The target was a type II toxin-antitoxin system HicA family toxin from the Terrabacteria group.

Target sequence: MGRREKLLARIRNNPKGVRFEDLTKLLEWYGFELKRVKGSHHAYTRGCHNLIVPKRKPHLHSYVVKDALKILDELLEDEEDG

Starting antibody Fv, numbered sequentially along each chain: VH: QVQLVQSGAEVKKPGSSVKVSCKASGGRLSSSQISWVRQAPGQGLEWMGWIGVSRGNTNYAQKFQGRVIITADESSNTAYMELNSLKSEDTAVYYCAKPYIQRPDDDSPAIYINLAIWGQGTMVTVSS VL: DIVLTQTPLSLPVSLGDQASISCRSSQSLQNVEGKNFLHWYLQKPGQSPKLLIYKASNRLSGVPDRFSGSGSGTDFTLKISRVEAEDLGVYFCSQDLQNGPYTFGAGTKLELK

Predicted structure:
């Protein structure tokens, strides 16, 4: 199991305990790009998928994490060769 | 490899509509964003909009807002672009395009490469 | 919308020449992490555009190493070290900094003298 899959599993198991740096690393590993930053709001985009990740300590709001996981689950149902 | 195959050329009268199809083979469209880009004869490329296939959300270029409708049918693996109220200025080749996701290995970030795979184009001629 | 200005619009060459094409953006195409959302395409007559370079400097697989992209922010360059007949056509820069609108330069026609 690679580092990306281990991070995903950890975040799935405890969405209330997720740091900003962990979620944004996960998003980048799945091809999201940071497009804009306005205040604490970090806009991550991959094509038609857009997520606003408000930076917050010690942990992100769990709804932000759950929204991200829902998108990643959708992407993982598809497999692209290449 | 994923390929995009578009419907054939069309000749249309002003005031009518055209609907161009874009079918994927060798892969699914379901998680993809499909963009439509046109090119008038001897001119540059003009982005018209995109659709997120699975969610059905769209983003249209302001110039085409109200005249363009982009749709997708996951069951047929096909995206569509409909342009209404055609004018002679709409004479162009219409392309669909999709991203390519490169995954070097399991421990590296995926690389999202937008507008990487293009259909062959569909000529739409609007003449009186 | 972000305007991309290409120069020159026509670039006559002999085979074996070095070619250089410029793309200037009305706004920075760089995100906060330093990535540049500028891409280069070649379109041959009667064909769809083909992606050559993504994110300013990365060659797509199968693109010969005589093609190189450089630049950042608002100023970008595509170079061809030794032009071959298969390189003739129209080159476009494009940007996708935001999730729309996407924009293209007007194109540079690389053609024989």
């Amino acid at each position: 199991m690679g580092r990306r899959e281990k991070l995903l599993a950890r975040i799935r198991n405890n969405p209330k305990g997720v740091r900003f740096e962990d979620l944004t690393k996960l998003l980048e590993w799945y091809g999201f790009e940071l497009k804009r930053v306005k205040g604490s709001h970090h806009a991550y985009t991959r094509g038609c998928h857009n997520l606003i990740v408000p930076k917050r300590k010690p942990h992100l709001h769990s709804y932000v994490v759950k929204d991200a996981l829902k998108i990643l689950d959708e992407l993982l149902e598809d497999e692209e060769d290449g | 490899q994923v390929q995009l195959v578009q419907s054939g050329a069309e000749v249309k009268k002003p005031g009518s509509s055209v609907k161009v199809s874009c079918k994927a083979s060798g892969g699914r469209l379901s998680s993809s964003q499909i963009s439509w880009v046109r090119q008038a004869p001897g001119q540059g490329l003009e982005w018209m909009g995109w659709i997120g296939v699975s969610r059905g959300n769209t983003n249209y270029a302001q110039k085409f807002q109200g005249r363009v409708i982009i749709t997708a049918d996951e069951s047929s693996n096909t995206a569509y672009m409909e342009l209404n109220s055609l004018k002679s200025e709409d004479t162009a080749v219409y392309y669909c395009a999709k991203p390519y996701i490169q995954r070097p290995d399991d421990d590296s970030p995926a690389i999202y490469i937008n507008l990487a795979i293009w259909g062959q184009g569909t000529m739409v001629t609007v003449s009186s | 919308d972000i305007v991309l200005t290409q120069t020159p619009l026509s670039l006559p060459v002999s085979l074996g020449d070095q070619a250089s094409i410029s793309c200037r953006s009305s706004q920075s195409l760089q995100n906060v992490e330093g990535k540049n959302f500028l891409h280069w395409y070649l379109q041959k007559p009667g064909q769809s555009p083909k992606l050559l370079i993504y994110k300013a400097s990365n060659r797509l697989s199968g693109v010969p190493d005589r093609f190189s992209g450089s630049g950042s922010g608002t100023d970008f360059t595509l170079k061809i070290s030794r032009v071959e007949a298969e390189d003739l056509g129209v080159y476009f820069c494009s940007q996708d900094l935001q999730n729309g609108p996407y924009t293209f330069g007007a194109g540079t026609k690389l053609e024989l003298k």

All structures and binding outcomes here are computational predictions, and none has been measured.

Given heavy S31R/Y100A/D106S, the model expected essentially unaltered binding, and the starting design remained the parent. In CDR-H1, Arg31 traded the serine's side-chain hydrogen bond to target Asp78 for a salt bridge with target Glu77. In CDR-H3, Ser106 gave up a salt bridge to target Arg4, and position 100 had no stable contact before or after. Gain and loss may have cancelled.

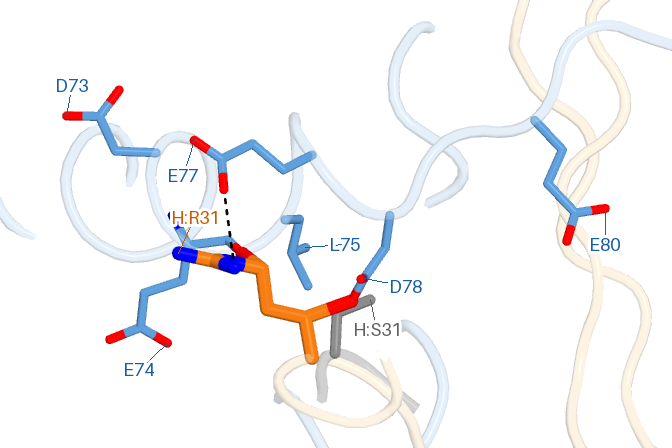
Heavy S31R near target Glu74, Glu77 and Asp78, with the old side chain gray, the new one orange and target residues blue. Only one of the repeated predictions is pictured each time, with dashes for its possible hydrogen bonds; the description keeps to bonds found in a majority of the models.

The binder bearing heavy S54Y/Y112S and light N31V underperformed the parent in prediction and was dropped. Heavy Tyr54 gained a hydrogen bond to target Glu77, while light Val31 exchanged a hydrogen bond to the backbone of target Leu34 for packing. Heavy Ser112 lost the tyrosine's hold on target Arg46 and Gly47, a plausible cost of replacing a broad ring with a small side chain.

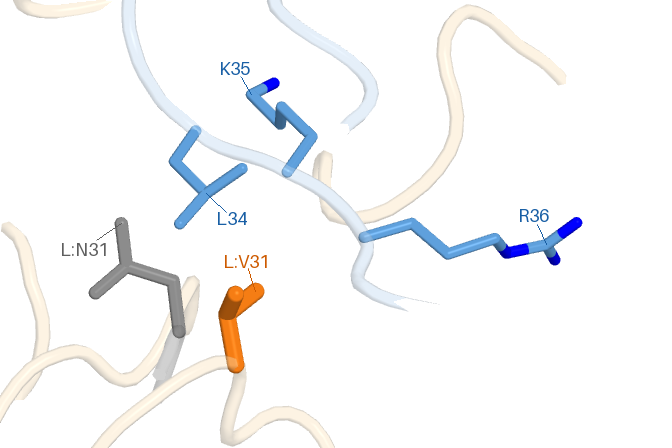
Light N31V beside target Leu34, Lys35 and Arg36.

With heavy I101L and light V32I, the complex was predicted to form about as readily, and the parent stayed. Heavy Leu101 rested against target Arg46 as the isoleucine had, and light Ile32 kept the valine's contacts with target Leu34 and Val37. Similar aliphatic side chains apparently did the same job.

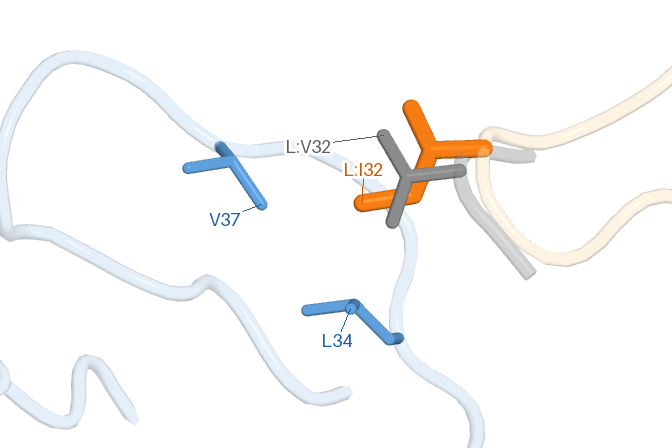
Light V32I beside target Leu34 and Val37.

For modelled binding, light N31S/E33Q was beneficial, and this design became the parent. In CDR-L1, the binder's Glu33 had sat close to target Glu28, like charge against like. Neutral Gln33 removed that pairing and hydrogen-bonded to the backbone of target Leu34, a role that light position 31 gave up on becoming serine. Relief of repulsion is a likely explanation, though neither edit was tested alone.

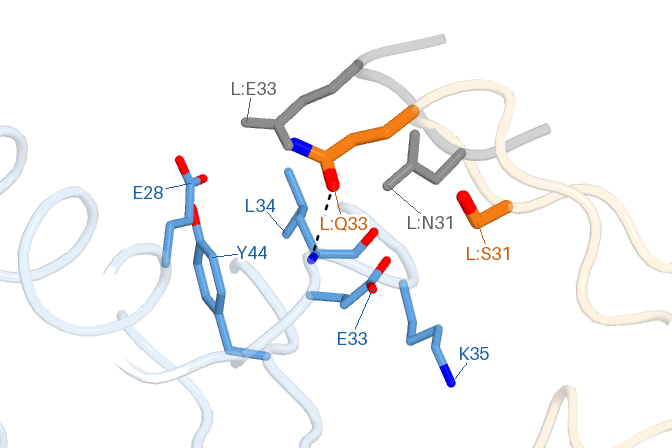
Light E33Q and N31S with target Glu28, Glu33, Leu34 and Lys35.

Given heavy R103Y/Y112D, the model expected diminished binding, so the parent was kept. Heavy Tyr103 replaced a salt bridge to target Glu79 with hydrogen bonds to target Arg46 and Glu79. Heavy Asp112 only grazed target Arg46 and Gly47, forming no salt bridge with the arginine. As with serine, losing the ring at this position may have been the cost.

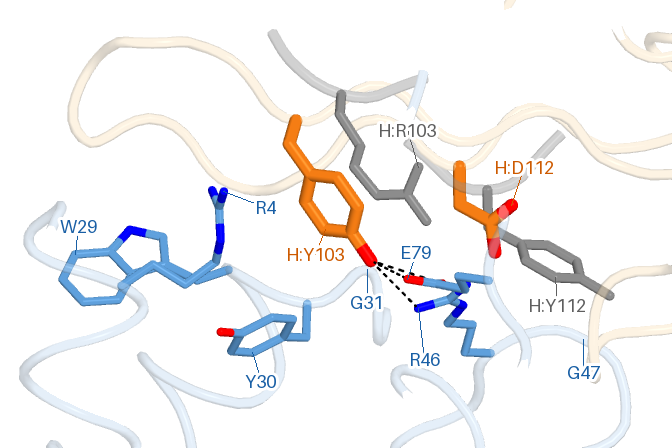
Heavy R103Y and Y112D with target Arg4, Tyr30, Arg46, Gly47 and Glu79.

The binder bearing heavy S31G and light L97F was predicted to outperform the parent and took its place. In CDR-L3, Phe97 kept the backbone hydrogen bond to target Lys35 and added packing against it; an aromatic face suits the long hydrocarbon stem of lysine. Heavy Gly31 lost the serine's hydrogen bonds to target Asp78, while heavy Arg55 settled against target Glu74. The new packing may have outweighed the lost bonds.

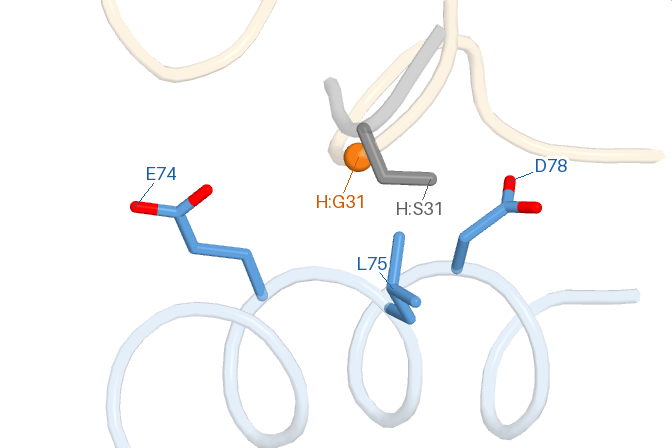
Heavy S31G near target Glu74, Leu75 and Asp78.

With heavy Y112P and light F37L, the complex was predicted to form far less readily, and both edits were discarded. Heavy Pro112 touched target Gly31 and Arg46 but no longer lay against Gly47. Light Leu37 scarcely reached target Glu33 and Lys35, which the phenylalanine had covered. Removing aromatic rings from both chains probably loosened two patches at once, and proline may also have constrained CDR-H3.

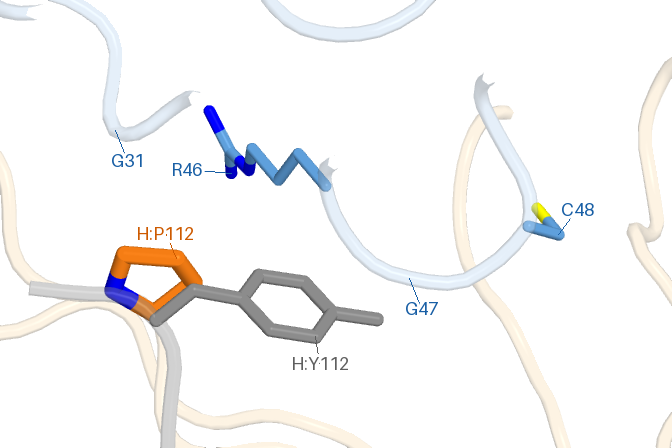
Heavy Y112P beside target Gly31, Arg46 and Gly47.

For modelled binding, light S31N/Q33E/F97L was detrimental, and the parent stood. This step restored the starting light chain. Its Asn31 regained the hydrogen bond to the backbone of target Leu34, but its Glu33 faced target Glu28 and Glu33, where the glutamine had hydrogen-bonded to Glu28. Light Leu97 lost the packing on target Lys35. The result supported the earlier light-chain edits as a group.

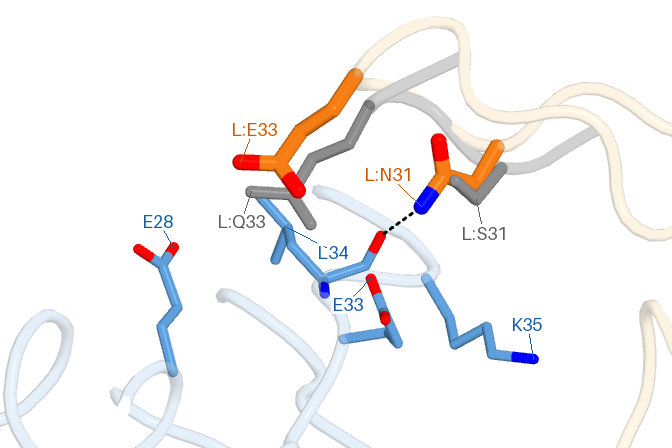
Light Q33E and S31N with target Glu28, Glu33, Leu34 and Lys35.

Given heavy R28K/D106G/D107E, the model expected much the same binding, and nothing was carried forward. Heavy Glu107 preserved the aspartate's salt bridge and packing with target Arg3, so either acid seemed to fit. Heavy Lys28 lost contact with target Asp81, and heavy Gly106 replaced a residue with no lasting contact in this parent.

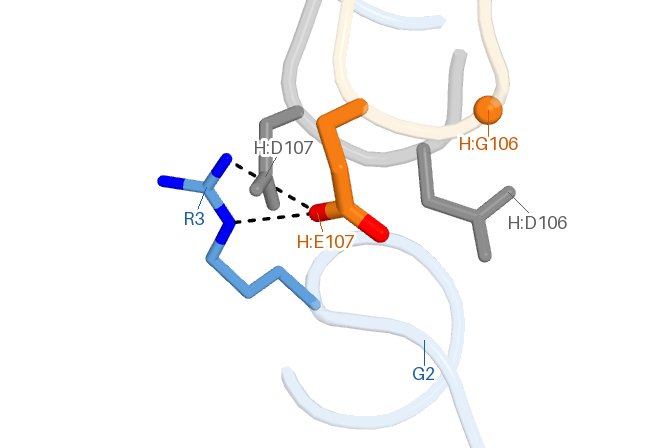
Heavy D107E and D106G near target Gly2 and Arg3.

The binder bearing heavy Q102L/A110L and light N99Y outperformed the parent in prediction and became the new parent. Heavy Leu110 kept the backbone hydrogen bond with target Trp29 and extended the alanine's packing from target Tyr30 to Arg4. Light Tyr99 lay along target Cys48, His49 and Asn50 and hydrogen-bonded to the Cys48 backbone, whereas the asparagine had only rested on Cys48. Heavy position 102 had no persistent contact either way. The larger side chains at heavy 110 and light 99 probably covered the surface better, though their shares are unknown.

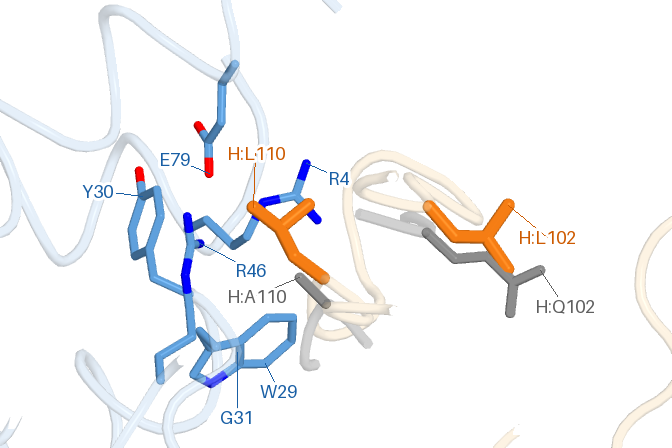
Heavy A110L and Q102L with target Arg4, Trp29 and Tyr30.

With heavy R55Q/L110G, the complex was predicted to form less readily, so the parent was retained. In CDR-H2, Gln55 lost the arginine's salt bridge and packing with target Glu74. Heavy Gly110 still bonded to the target backbone, at Glu28 and Trp29, but had no side chain to lay against target Arg4 and Tyr30. Neighbouring CDR-H3 residues also lost contacts. Either edit could have been responsible.

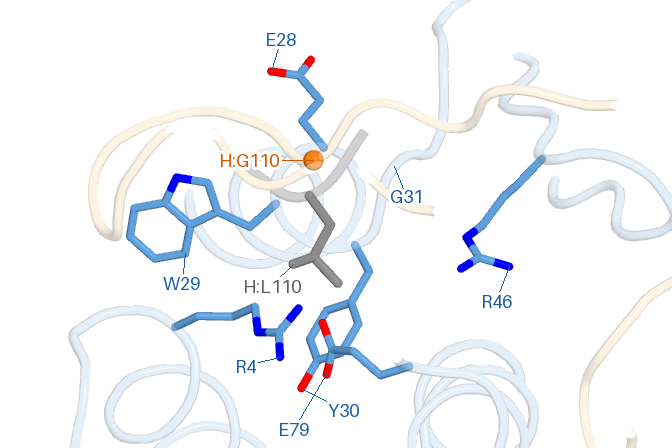
Heavy L110G with target Arg4, Glu28, Trp29 and Tyr30.

For modelled binding, heavy R103Q/D105E was roughly neutral, leaving the parent in place. Heavy Arg103 had only brushed the target's acidic tail in this parent, and the glutamine did likewise. Heavy Glu105 lost a backbone hydrogen bond to target Arg4 with no evident cost. These side chains seemed to contribute little.

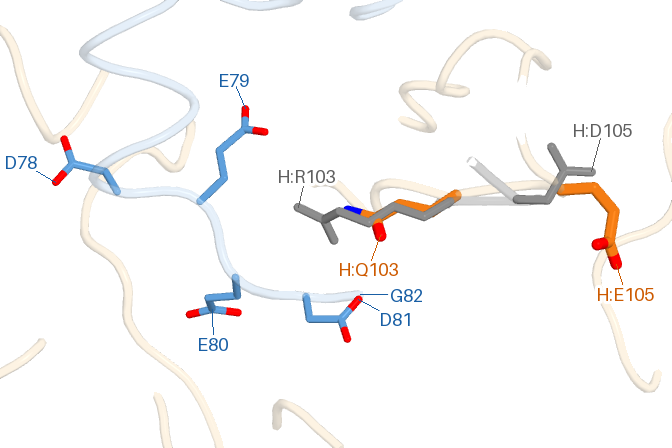
Heavy R103Q and D105E with target residues Asp78 to Gly82.

Given heavy L29P/R55W/K98R, the model expected about the same binding, and the parent was unchanged. Heavy Trp55 replaced the salt bridge to target Glu74 with a hydrogen bond and packed against target His49, Lys70 and Ile71. Heavy Arg98 gained a salt bridge to target Asp81, while heavy Pro29 hardly met the target. Unlike glutamine, tryptophan stayed engaged with Glu74, which suggests that positive charge was not essential at heavy 55.

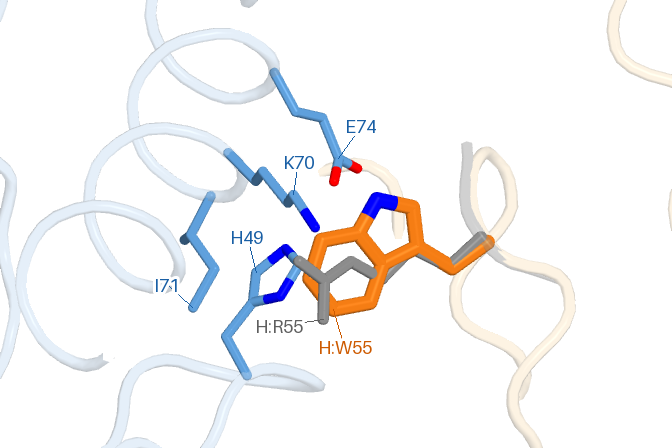
Heavy R55W among target His49, Lys70, Ile71 and Glu74.

The binder bearing heavy I101F and light Y99E underperformed the parent in prediction and was set aside. Heavy Phe101 gained packing on target Arg46, Asp78 and Glu79. Light Glu99 hydrogen-bonded to target Asn50 but lost the tyrosine's contacts with target Cys48 and His49. That loss is the more obvious explanation, although a cost from the phenylalanine cannot be excluded.

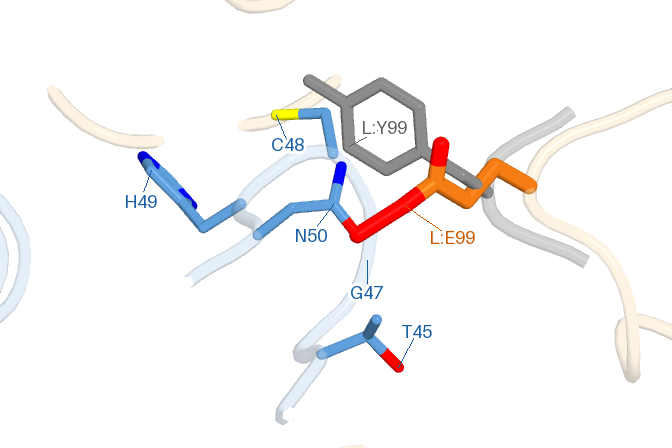
Light Y99E beside target Cys48, His49 and Asn50.

With heavy S30N/D107E/Y112F, the complex was predicted to form about as readily, and the parent stayed. Heavy Asn30 kept the backbone hydrogen bond with target Asp78. Heavy Glu107 still touched target Arg3, this time without a salt bridge or hydrogen bond. Heavy Phe112 covered target Arg46 and Gly47 as the tyrosine had, suggesting that the ring mattered more than its hydroxyl.

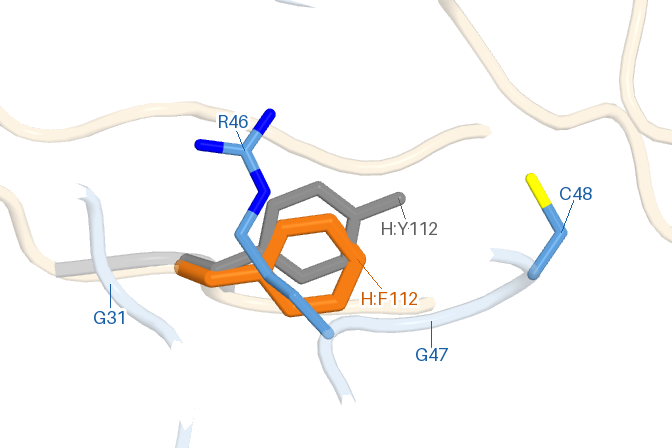
Heavy Y112F beside target Arg46 and Gly47.

The best design carried heavy S31G/Q102L/A110L and light N31S/E33Q/L97F/N99Y. Its predicted binding was far better than the starting design's, and its interface was modelled with confidence.

Final sequence: VH: QVQLVQSGAEVKKPGSSVKVSCKASGGRLSGSQISWVRQAPGQGLEWMGWIGVSRGNTNYAQKFQGRVIITADESSNTAYMELNSLKSEDTAVYYCAKPYILRPDDDSPLIYINLAIWGQGTMVTVSS VL: DIVLTQTPLSLPVSLGDQASISCRSSQSLQSVQGKNFLHWYLQKPGQSPKLLIYKASNRLSGVPDRFSGSGSGTDFTLKISRVEAEDLGVYFCSQDFQYGPYTFGAGTKLELK

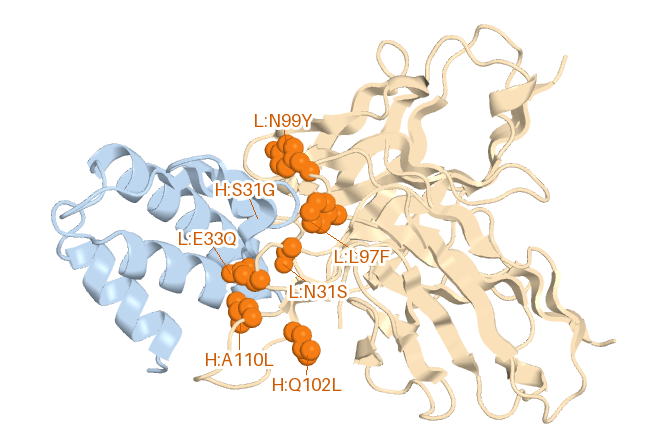
The final complex, with the target pale blue, the binder pale orange and side chains that differ from the start as orange spheres.

On this target, the predictions favored broad side chains packed against its strands and the loop at Gly47 and Cys48. They favored tyrosine or phenylalanine at heavy 112 over target Arg46 and Gly47, phenylalanines at light 37 and 97 against target Lys35, and tyrosine at light 99 along target Cys48 to Asn50. Against the helices, they favored leucine at heavy 110 for target Arg4 and Tyr30, and arginine or tryptophan at heavy 55 for target Glu74. Light 33 did best as a neutral hydrogen-bonding residue near target Glu28 and Leu34. Heavy 107 accepted either acid beside target Arg3, and heavy 103, 105 and 106 tolerated some change.

The predictions argued against an acid at light 33 or 99, removal of the ring at heavy 112 or light 37, and shrinking heavy 55 and 110 together. New salt bridges to the target's acidic C-terminal end came with no clear gain. Every step combined edits, so these preferences for single positions remain inferences.